The binder covers a largely helical face of its target, a DUF2267 domain-containing protein from a Hyphomicrobiales bacterium, along with neighbouring glycine-rich loops. It is a 66-residue minibinder that meets this surface with two helices.

Target sequence: MQDLVISIAAKMGIDEALAEKAVSIVLSLVQSQGDDGLVGQLFEKMPGADALATAGTTAIENGDGGGGLMGKLGGMLGGGAGDIMAAVAQLKSDGLDPSQIKEVGGEVLGFAKEKGGADLVDQITSSIPGLEKFL

Starting binder: SREAEIRKLRKRMKGAEIDAKGAKRFIKEVREAGDISDEAKEAISMAELLIEELEEWMARNPPKLN

Predicted structure:
């Protein structure tokens, strides 16, 4: 996982700490929204992804990214997409603009396809309402 | 396990429907408040993208096996 973090940091010109946090938040979203069985299969192919996903969940829970109008929007989404909005809001609060959020998301999902196969990743992501336009 | 897959799909469809309605209500409330700040414009844009994605997702996965 650190090779992905280092690659993203270099490619996007951001600190490795920020890149790691962003990767963690994206993995947290995949873990929270994806089918438990399929996510488990994916993370078996990505040593350290479970730990990063847990750290991402903690960062979202402890962060202030859920304030303001984005927080209000997330609170009005009782069907599950509130978690997606919380992750996006936290990434924005950490200093990423929308194109950078999509780029981190694309890099993480591309890495996941490389390690776990495109079919598995596509099954996970296509089953998450609200994900495809944000990542 | 076809039944289990149908139940998972139904749960996700209900959630997507709830969230599309919630995002539409959010946009209405911000517009009715007259908030034209950059923050409001960005939040409305995000809500609009979410509505589009959820409605496209629901169109691909209609609840038809009742």
């Amino acid at each position: 996982m650190q090779d992905l973090v280092i690659s993203i940091a270099a490619k996007m010109g951001i600190d490795e700490a920020l890149a790691e946090k962003a990767v963690s938040i994206v993995l947290s979203l995949v873990q929270s929204q994806g089918d438990d069985g399929l996510v488990g299969q994916l993370f078996e192919k990505m040593p350290g992804a479970d730990a990063l996903a847990t750290a991402g969940t903690t960062a979202i829970e402890n962060g202030d990214g859920g304030g303001g109008l984005m927080g209000k929007l997330g609170g009005m989404l009782g069907g599950g997409a509130g978690d997606i909005m919380a992750a996006v809001a936290q990434l924005k609060s950490d200093g990423l603009d929308p194109s950078q959020i999509k780029e981190v998301g694309g890099e993480v999902l591309g890495f996941a396809k490389e390690k776990g196969g495109a079919d598995l990743v596509d099954q996970i992501t296509s089953s998450i309402p609200g994900l495809e336009k944000f990542l | 396990s076809r039944e289990a897959e149908i139940r998972k799909l139904r749960k996700r469809m209900k959630g997507a429907e709830i969230d599309a309605k919630g995002a539409k209500r959010f946009i209405k409330e911000v517009r009715e408040a007259g908030d034209i700040s950059d923050e409001a414009k960005e939040a409305i844009s995000m809500a609009e993208l979410l509505i589009e994605e959820l409605e496209e997702w629901m169109a691909r996965n209609p609840p038809k096996l009742n």

Every structure here is modelled, and every verdict on binding is a prediction drawn from the modelled interface, not a measurement. Each trial makes replacements in the incumbent, the best binder so far, and is compared with it.

## Trial 1

Problem: The binder's Arg25 rests on target Met76, Ala47 on Leu73, and Leu50 on Leu77, Ala81 and Phe134. Should R25K, A47L and L50A worry or reassure us?

Solution: They should worry us: predicted binding is far worse, with no reliable pose. Leu47 may crowd the interface while Ala50 leaves a cavity.

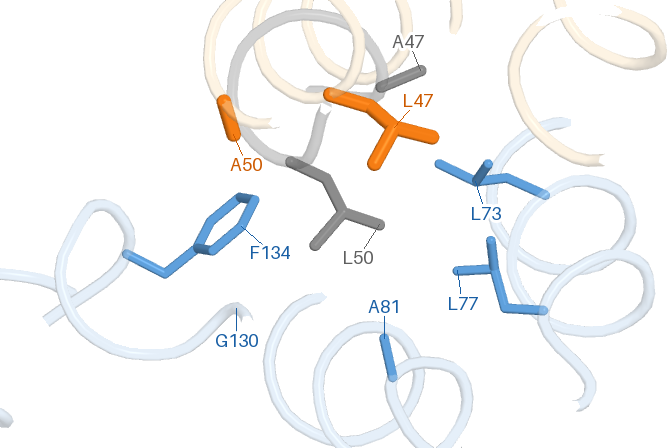
L50A and A47L laid onto the incumbent's pose near target Leu73, Leu77 and Phe134, with old side chains gray, new ones orange and target residues blue. Each close-up shows one of several predicted models, with close polar atoms joined by dashes; the text counts only contacts that most of the models share.

## Trial 2

Problem: Binder Phe26 contacts target Leu69, Lys72, Leu73 and Met76; Leu49 contacts Phe134; Glu53 contacts Gly130, Glu132 and Lys133. How do F26P, L49I and E53R affect complex formation?

Solution: It is predicted to be strongly disfavoured, and the binder's placement becomes uncertain. Proline is a likely culprit, removing a well-packed ring and disrupting a helix.

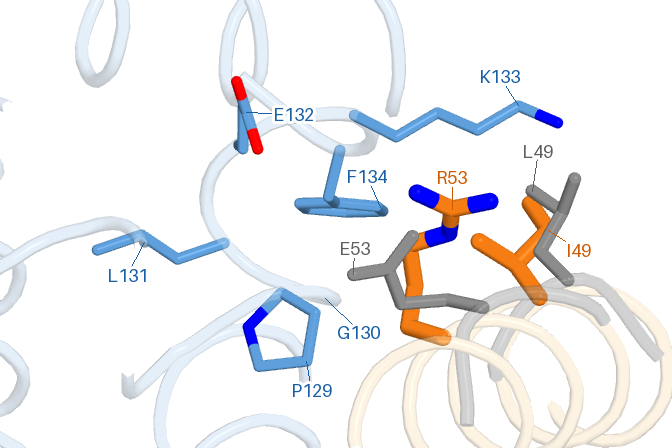
E53R and L49I near target Glu132, Lys133 and Phe134.

## Trial 3

Problem: Binder Ile18 touches target Gly78 and Gly79, Glu42 forms a salt bridge with Lys92, and Met46 touches Met70, Val88 and Phe134. Imagine a version with I18M, E42F and M46V. How would affinity compare?

Solution: Predicted affinity is comparable, so the incumbent stays. Met18 keeps Gly78, Phe42 lies against Met70 and Lys92, and Val46 trades Val88 for Met85. New hydrophobic packing may offset the lost bridge.

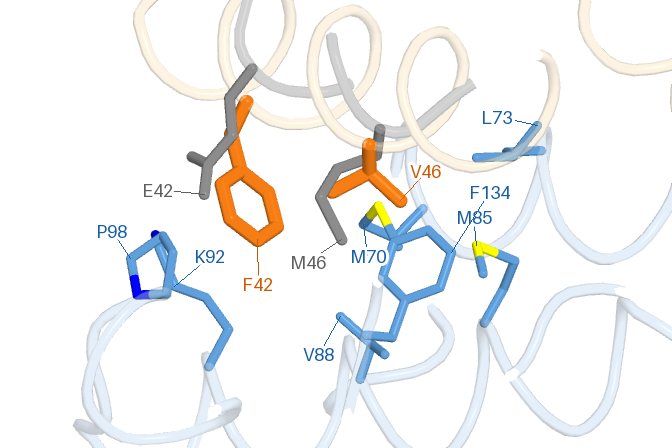
M46V and E42F near target Met70, Met85 and Lys92.

## Trial 4

Problem: Ile36, in a binder loop, has no lasting target contact. What is the impact of I36D?

Solution: Predicted binding strength is essentially unaffected, and the replacement is not kept. Asp36 also stays clear of the target, which probably explains the tolerance.

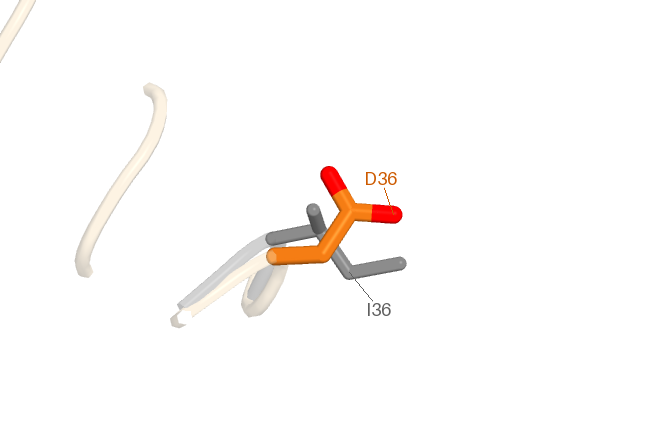
I36D, with no target residue close enough to draw.

## Trial 5

Problem: Binder Arg12 hydrogen-bonds to the target backbone at Gln33 and Ser127, Glu29 pairs with Lys72, and Glu53 sits beside Glu132. What happens to affinity with R12Y, E29D and E53Q?

Solution: Predicted affinity falls sharply, and no dependable pose emerges. Tyrosine may be unable to reproduce arginine's hydrogen bonds, and aspartate may fall short of Lys72.

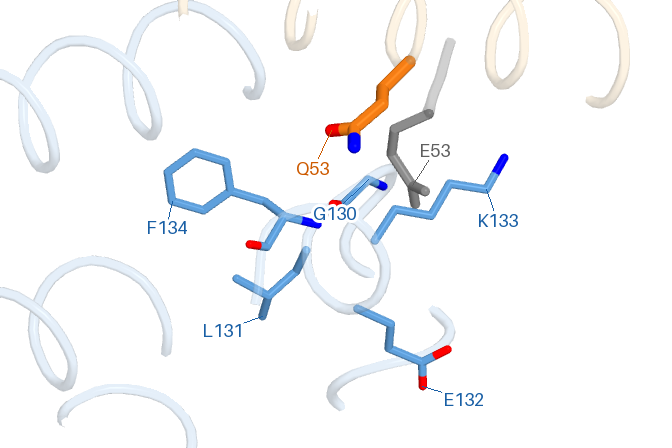
E53Q near target Gly130, Glu132 and Lys133.

## Trial 6

Problem: Binder Phe26, Met46 and Leu50 cover hydrophobic target residues including Leu73, Val88 and Phe134. If you order the F26D, M46L, L50Y variant, should you expect better or worse binding?

Solution: Much worse is the prediction, with no convincing complex. Asp26 would put a charge against leucines, and Tyr50 may be too bulky.

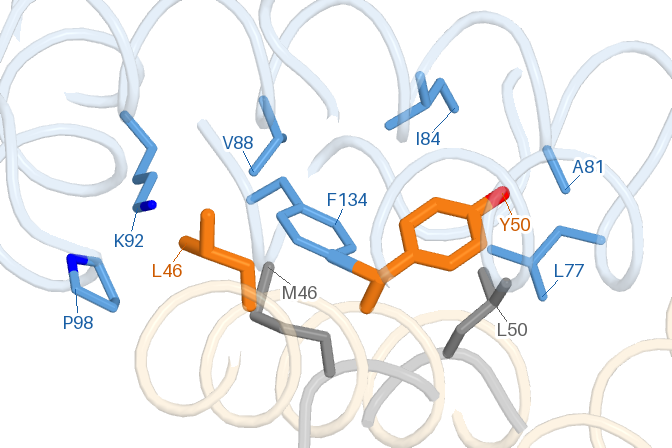
L50Y and M46L near target Leu77, Val88 and Phe134.

## Trial 7

Problem: Binder Ala23 only grazes target Leu73 and Leu77. Is A23S cause for concern or for hope?

Solution: Concern: binding is predicted to worsen greatly, and the pose becomes unreliable. Such light contact hardly explains this, though a hydroxyl may be costly to bury beside leucines.

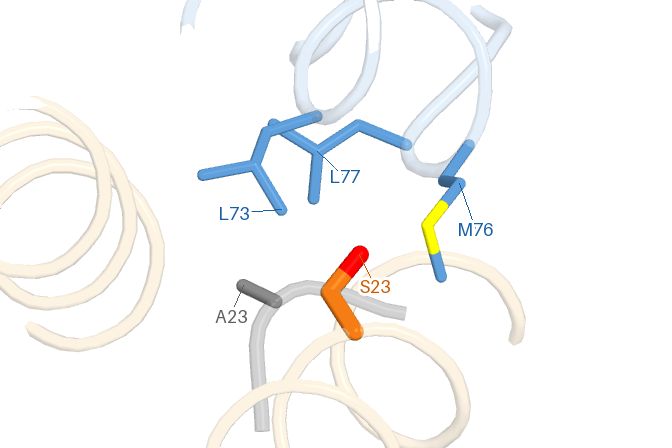
A23S near target Leu73, Met76 and Leu77.

## Trial 8

Problem: Binder Glu39 hydrogen-bonds to the backbone of target Leu69, Leu50 sits among Leu77, Ala81 and Phe134, and Leu54 touches Pro129. Predict the effect of E39D, L50T and L54F on complex formation.

Solution: It is predicted to be heavily disfavoured, leaving no trustworthy pose. Asp39 may not reach the backbone, and the smaller, polar Thr50 probably fills its hydrophobic site poorly.

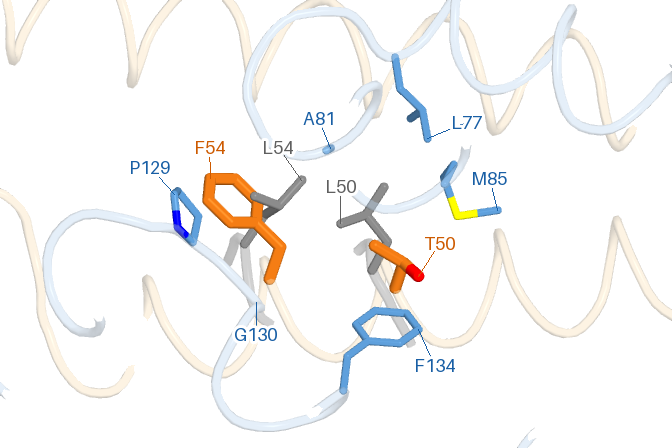
L50T and L54F near target Leu77, Pro129 and Phe134.

## Trial 9

Problem: Binder Asp19 hydrogen-bonds to the target backbone from Gly78 to Ala81, Met46 touches Met70, Val88 and Phe134, and Arg60 pairs with Glu132. How would a version with D19F, M46F and R60K compare?

Solution: Its predicted affinity is far lower, and its placement is unresolved. Phenylalanine cannot accept the hydrogen bonds that aspartate does, a plausible but unisolated cause.

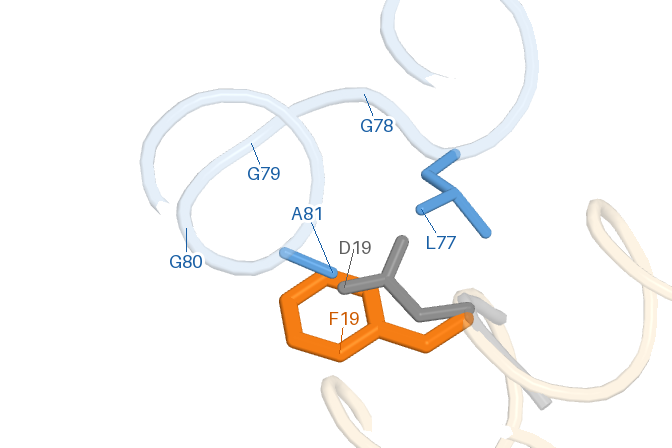
D19F beside the target stretch from Leu77 to Ala81.

## Trial 10

Problem: Binder Glu39 bonds to the backbone of target Leu69, Glu52 pairs with Lys133, and Glu53 neighbours Glu132. Identify the impact of E39L, E52V and E53Q.

Solution: Predicted binding strength decreases steeply, without a credible pose. Leu39 and Val52 can make neither the hydrogen bond nor the salt bridge, which may mask any effect of Gln53.

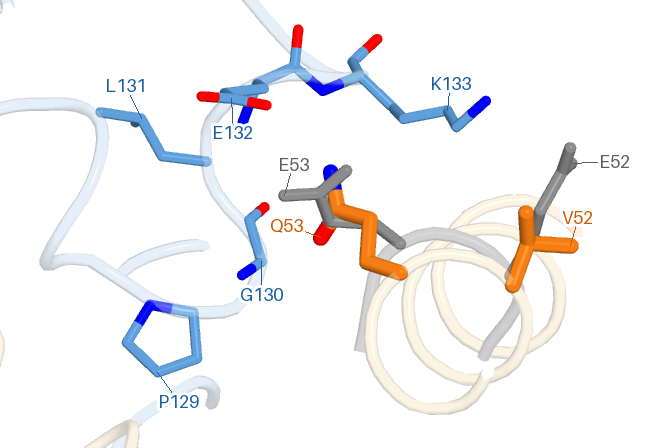
E53Q and E52V laid onto the incumbent's pose near target Glu132 and Lys133.

## Trial 11

Problem: Binder Glu53 touches target Gly130, Lys133 and the similarly charged Glu132. What happens to affinity with E53N alone?

Solution: Predicted affinity rises, and this becomes the incumbent. Asn53 hydrogen-bonds to the Gly130 backbone and still touches Lys133. Binder Leu49 gains contact with target Lys133, and Leu50 with Met85 and Gly130. A shorter, neutral side chain probably relieves repulsion from Glu132. The earlier Gln53 also removed the charge, but always alongside other replacements.

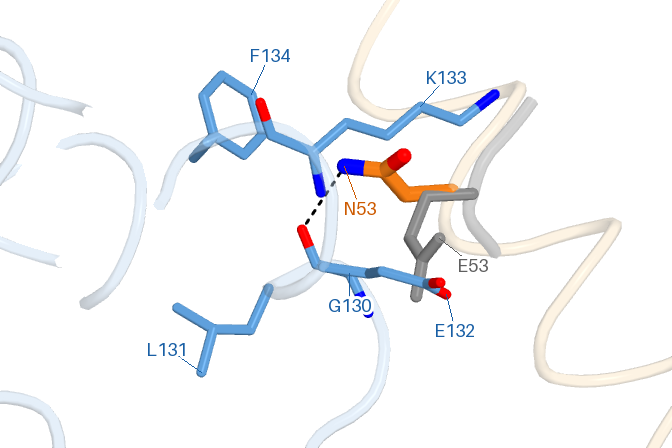
E53N near target Gly130, Glu132 and Lys133.

## Trial 12

Problem: Binder Ile18 touches target Gly78 and Gly79, Asn53 bonds to Gly130, and Ala59 has no stable contact. Is the I18K, N53G, A59L variant a better or worse one to order?

Solution: Better: predicted binding improves, and all three carry forward. Lys18 touches only Gly78, Gly53 just brushes Gly130 and Lys133, and Leu59 stays off the target. Binder Leu50 and Leu54 lose contact with Gly130. The contacts do not explain the gain, but the asparagine's hydrogen bond appears dispensable.

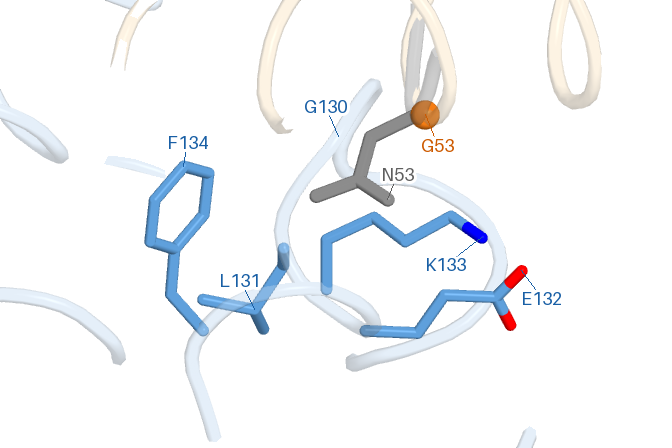
N53G near target Gly130, Glu132 and Lys133.

## Trial 13

Problem: Binder Ala16 rests on target Pro129, Glu39 bonds to the Leu69 backbone, and Arg60 pairs with Glu132. Should A16R, E39W and R60P leave us uneasy or encouraged?

Solution: Uneasy: predicted binding is far weaker, with no settled pose. Arg16 and Trp39 may crowd the target, while Pro60 gives up a salt bridge and may distort its helix.

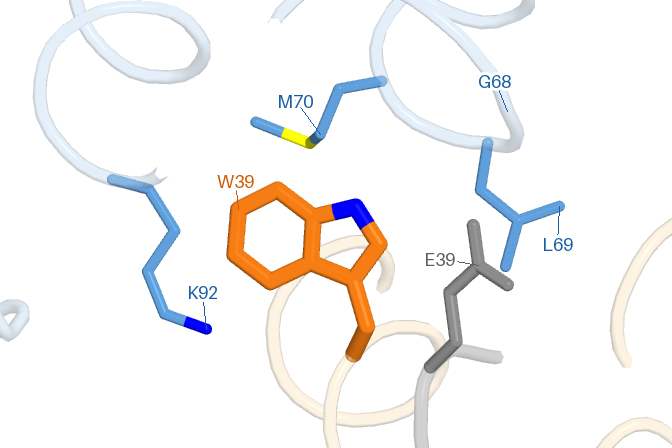
E39W near target Gly68, Leu69 and Met70.

## Trial 14

Problem: Binder Arg10, Met13 and Ser45 make no persistent target contacts. Predict the outcome of R10K, M13F and S45E for complex formation.

Solution: It is predicted to be favoured, making this the incumbent. None of the new residues engages the target, and binder Arg12 and Ala43 lose packing on target Pro129 and Leu69, respectively. The contacts offer no explanation; an effect on the binder's own fold is possible.

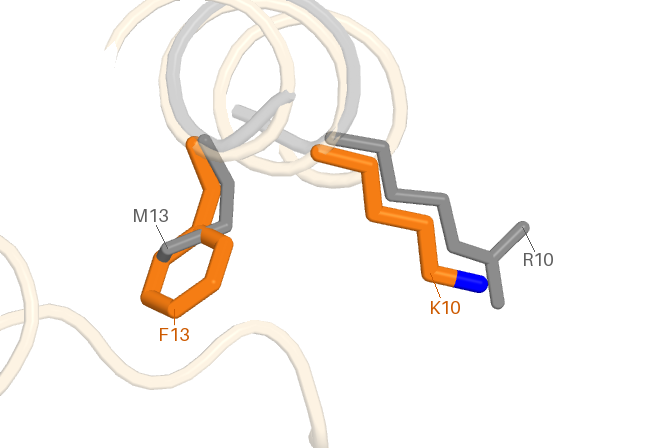
R10K and M13F, with no target residue near enough to draw.

## Trial 15

Problem: Binder Arg25 lies on target Met76, Glu42 pairs with Lys92, and Leu54 touches Pro129. Imagine adding R25W, E42Q and L54T. How would affinity compare?

Solution: Predicted affinity is lower, so the incumbent stands. Trp25 keeps Met76, but Gln42 offers Lys92 only a hydrogen bond, and Thr54 scarcely reaches Pro129. Lost charge pairing without compensating packing at 42, or thinner cover at 54, may be responsible.

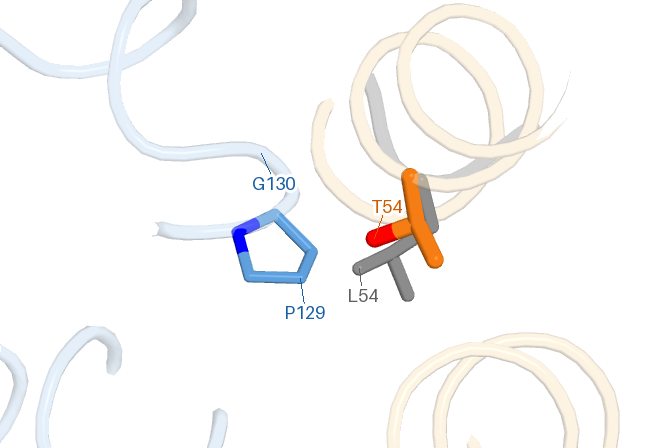
L54T near target Pro129 and Gly130.

## Trial 16

Problem: Binder Phe26 spans target Leu69, Lys72, Leu73 and Met76, Ala47 touches Leu73, and Leu49 touches Phe134. What is the impact of F26L, A47G and L49V?

Solution: Predicted binding strength decreases, and the variant is set aside. Leu26 loses Leu69, Gly47 hardly meets Leu73, and Val49 touches Lys133 and Phe134. Although binder Val30 and Ala43 pick up Leu69, three smaller side chains probably fill the interface less well.

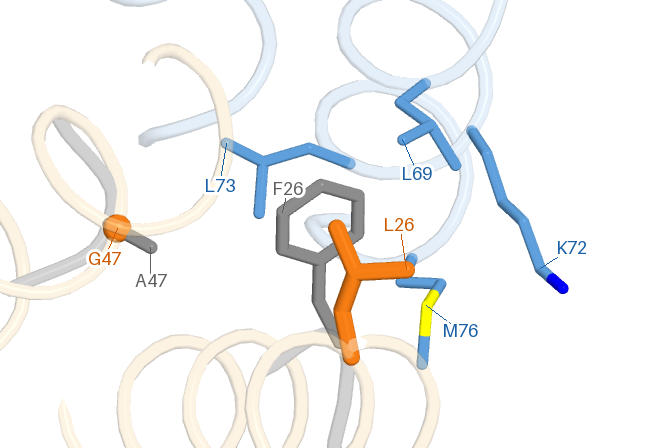
F26L and A47G near target Leu69, Leu73 and Met76.

## Trial 17

Problem: Binder Glu52 pairs with target Lys133, Leu54 touches Pro129, and Trp57 lies on Ser127 and Pro129 while hydrogen-bonding to the Ser126 backbone. What happens to affinity with E52R, L54F and W57F?

Solution: Predicted affinity falls, and the incumbent remains. Arg52 puts a positive charge beside Lys133, and Phe57 loses the hydrogen bond. Phe54 adds Ala81 and Gly130, but binder Leu50 loses Leu77 and Ala81, and Arg60 loses its bridge to Glu132. These losses probably outweigh the added packing.

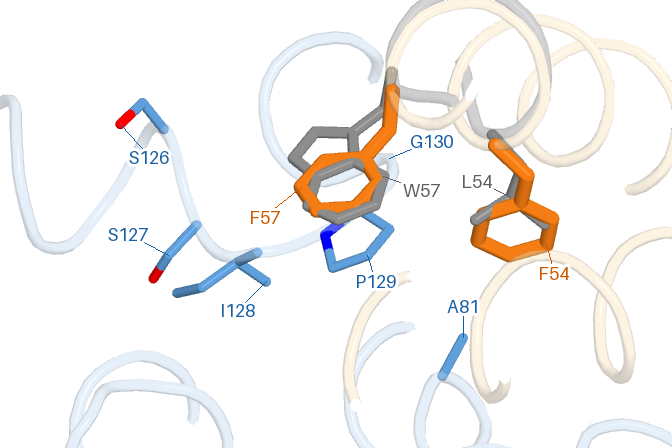
W57F and L54F near target Ala81, Ser126 and Pro129.

## What the target wants

The best design comes from trial 14 and carries R10K, M13F, I18K, S45E, E53G and A59L. Its modelled interface is confident, and its predicted binding is far better than the starting binder's.

Final binder: SREAEIRKLKKRFKGAEKDAKGAKRFIKEVREAGDISDEAKEAIEMAELLIEGLEEWMLRNPPKLN

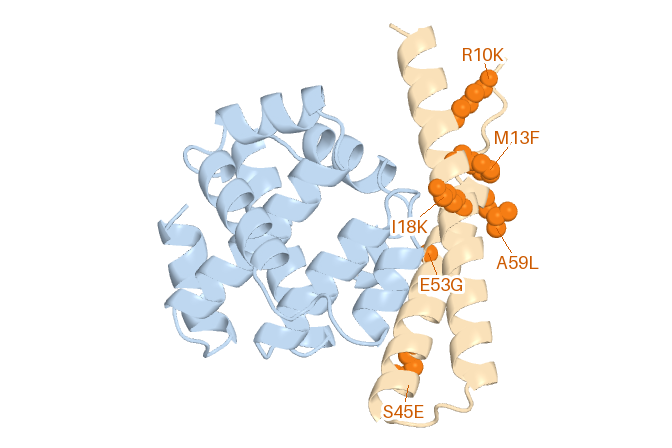
The final complex, with the target pale blue, the binder pale orange and side chains that differ from the start as orange spheres.

The predictions favour a closely fitted hydrophobic centre: binder Phe26 over target Leu69, Leu73 and Met76, Leu50 against Leu77, Ala81, Met85 and Phe134, and Leu54 on Pro129. Position 46 suits methionine or, in one combination, valine, while alanine fits at 23 and 47.

Around that centre, they favour keeping the binder's hydrogen bonds to the target backbone: Asp19 to Gly78 through Ala81, Arg12 to Gln33 and Ser127, Glu39 to Leu69, and Trp57 to Ser126. Binder acids at 29, 52 and 56 complement target Lys72 and Lys133, while Lys8 and Arg60 complement Asp35 and Glu132. Position 42 can meet Lys92 with glutamate or perhaps hydrophobic packing, and 53 does best small and uncharged.

The predictions discourage like charges near target Glu132 or Lys133, helical prolines, and polar or resized side chains at binder positions 26, 47 and 50. Most of these lessons are inferred from combined replacements; at the interface, only the predicted benefit of E53N and the cost of A23S are isolated.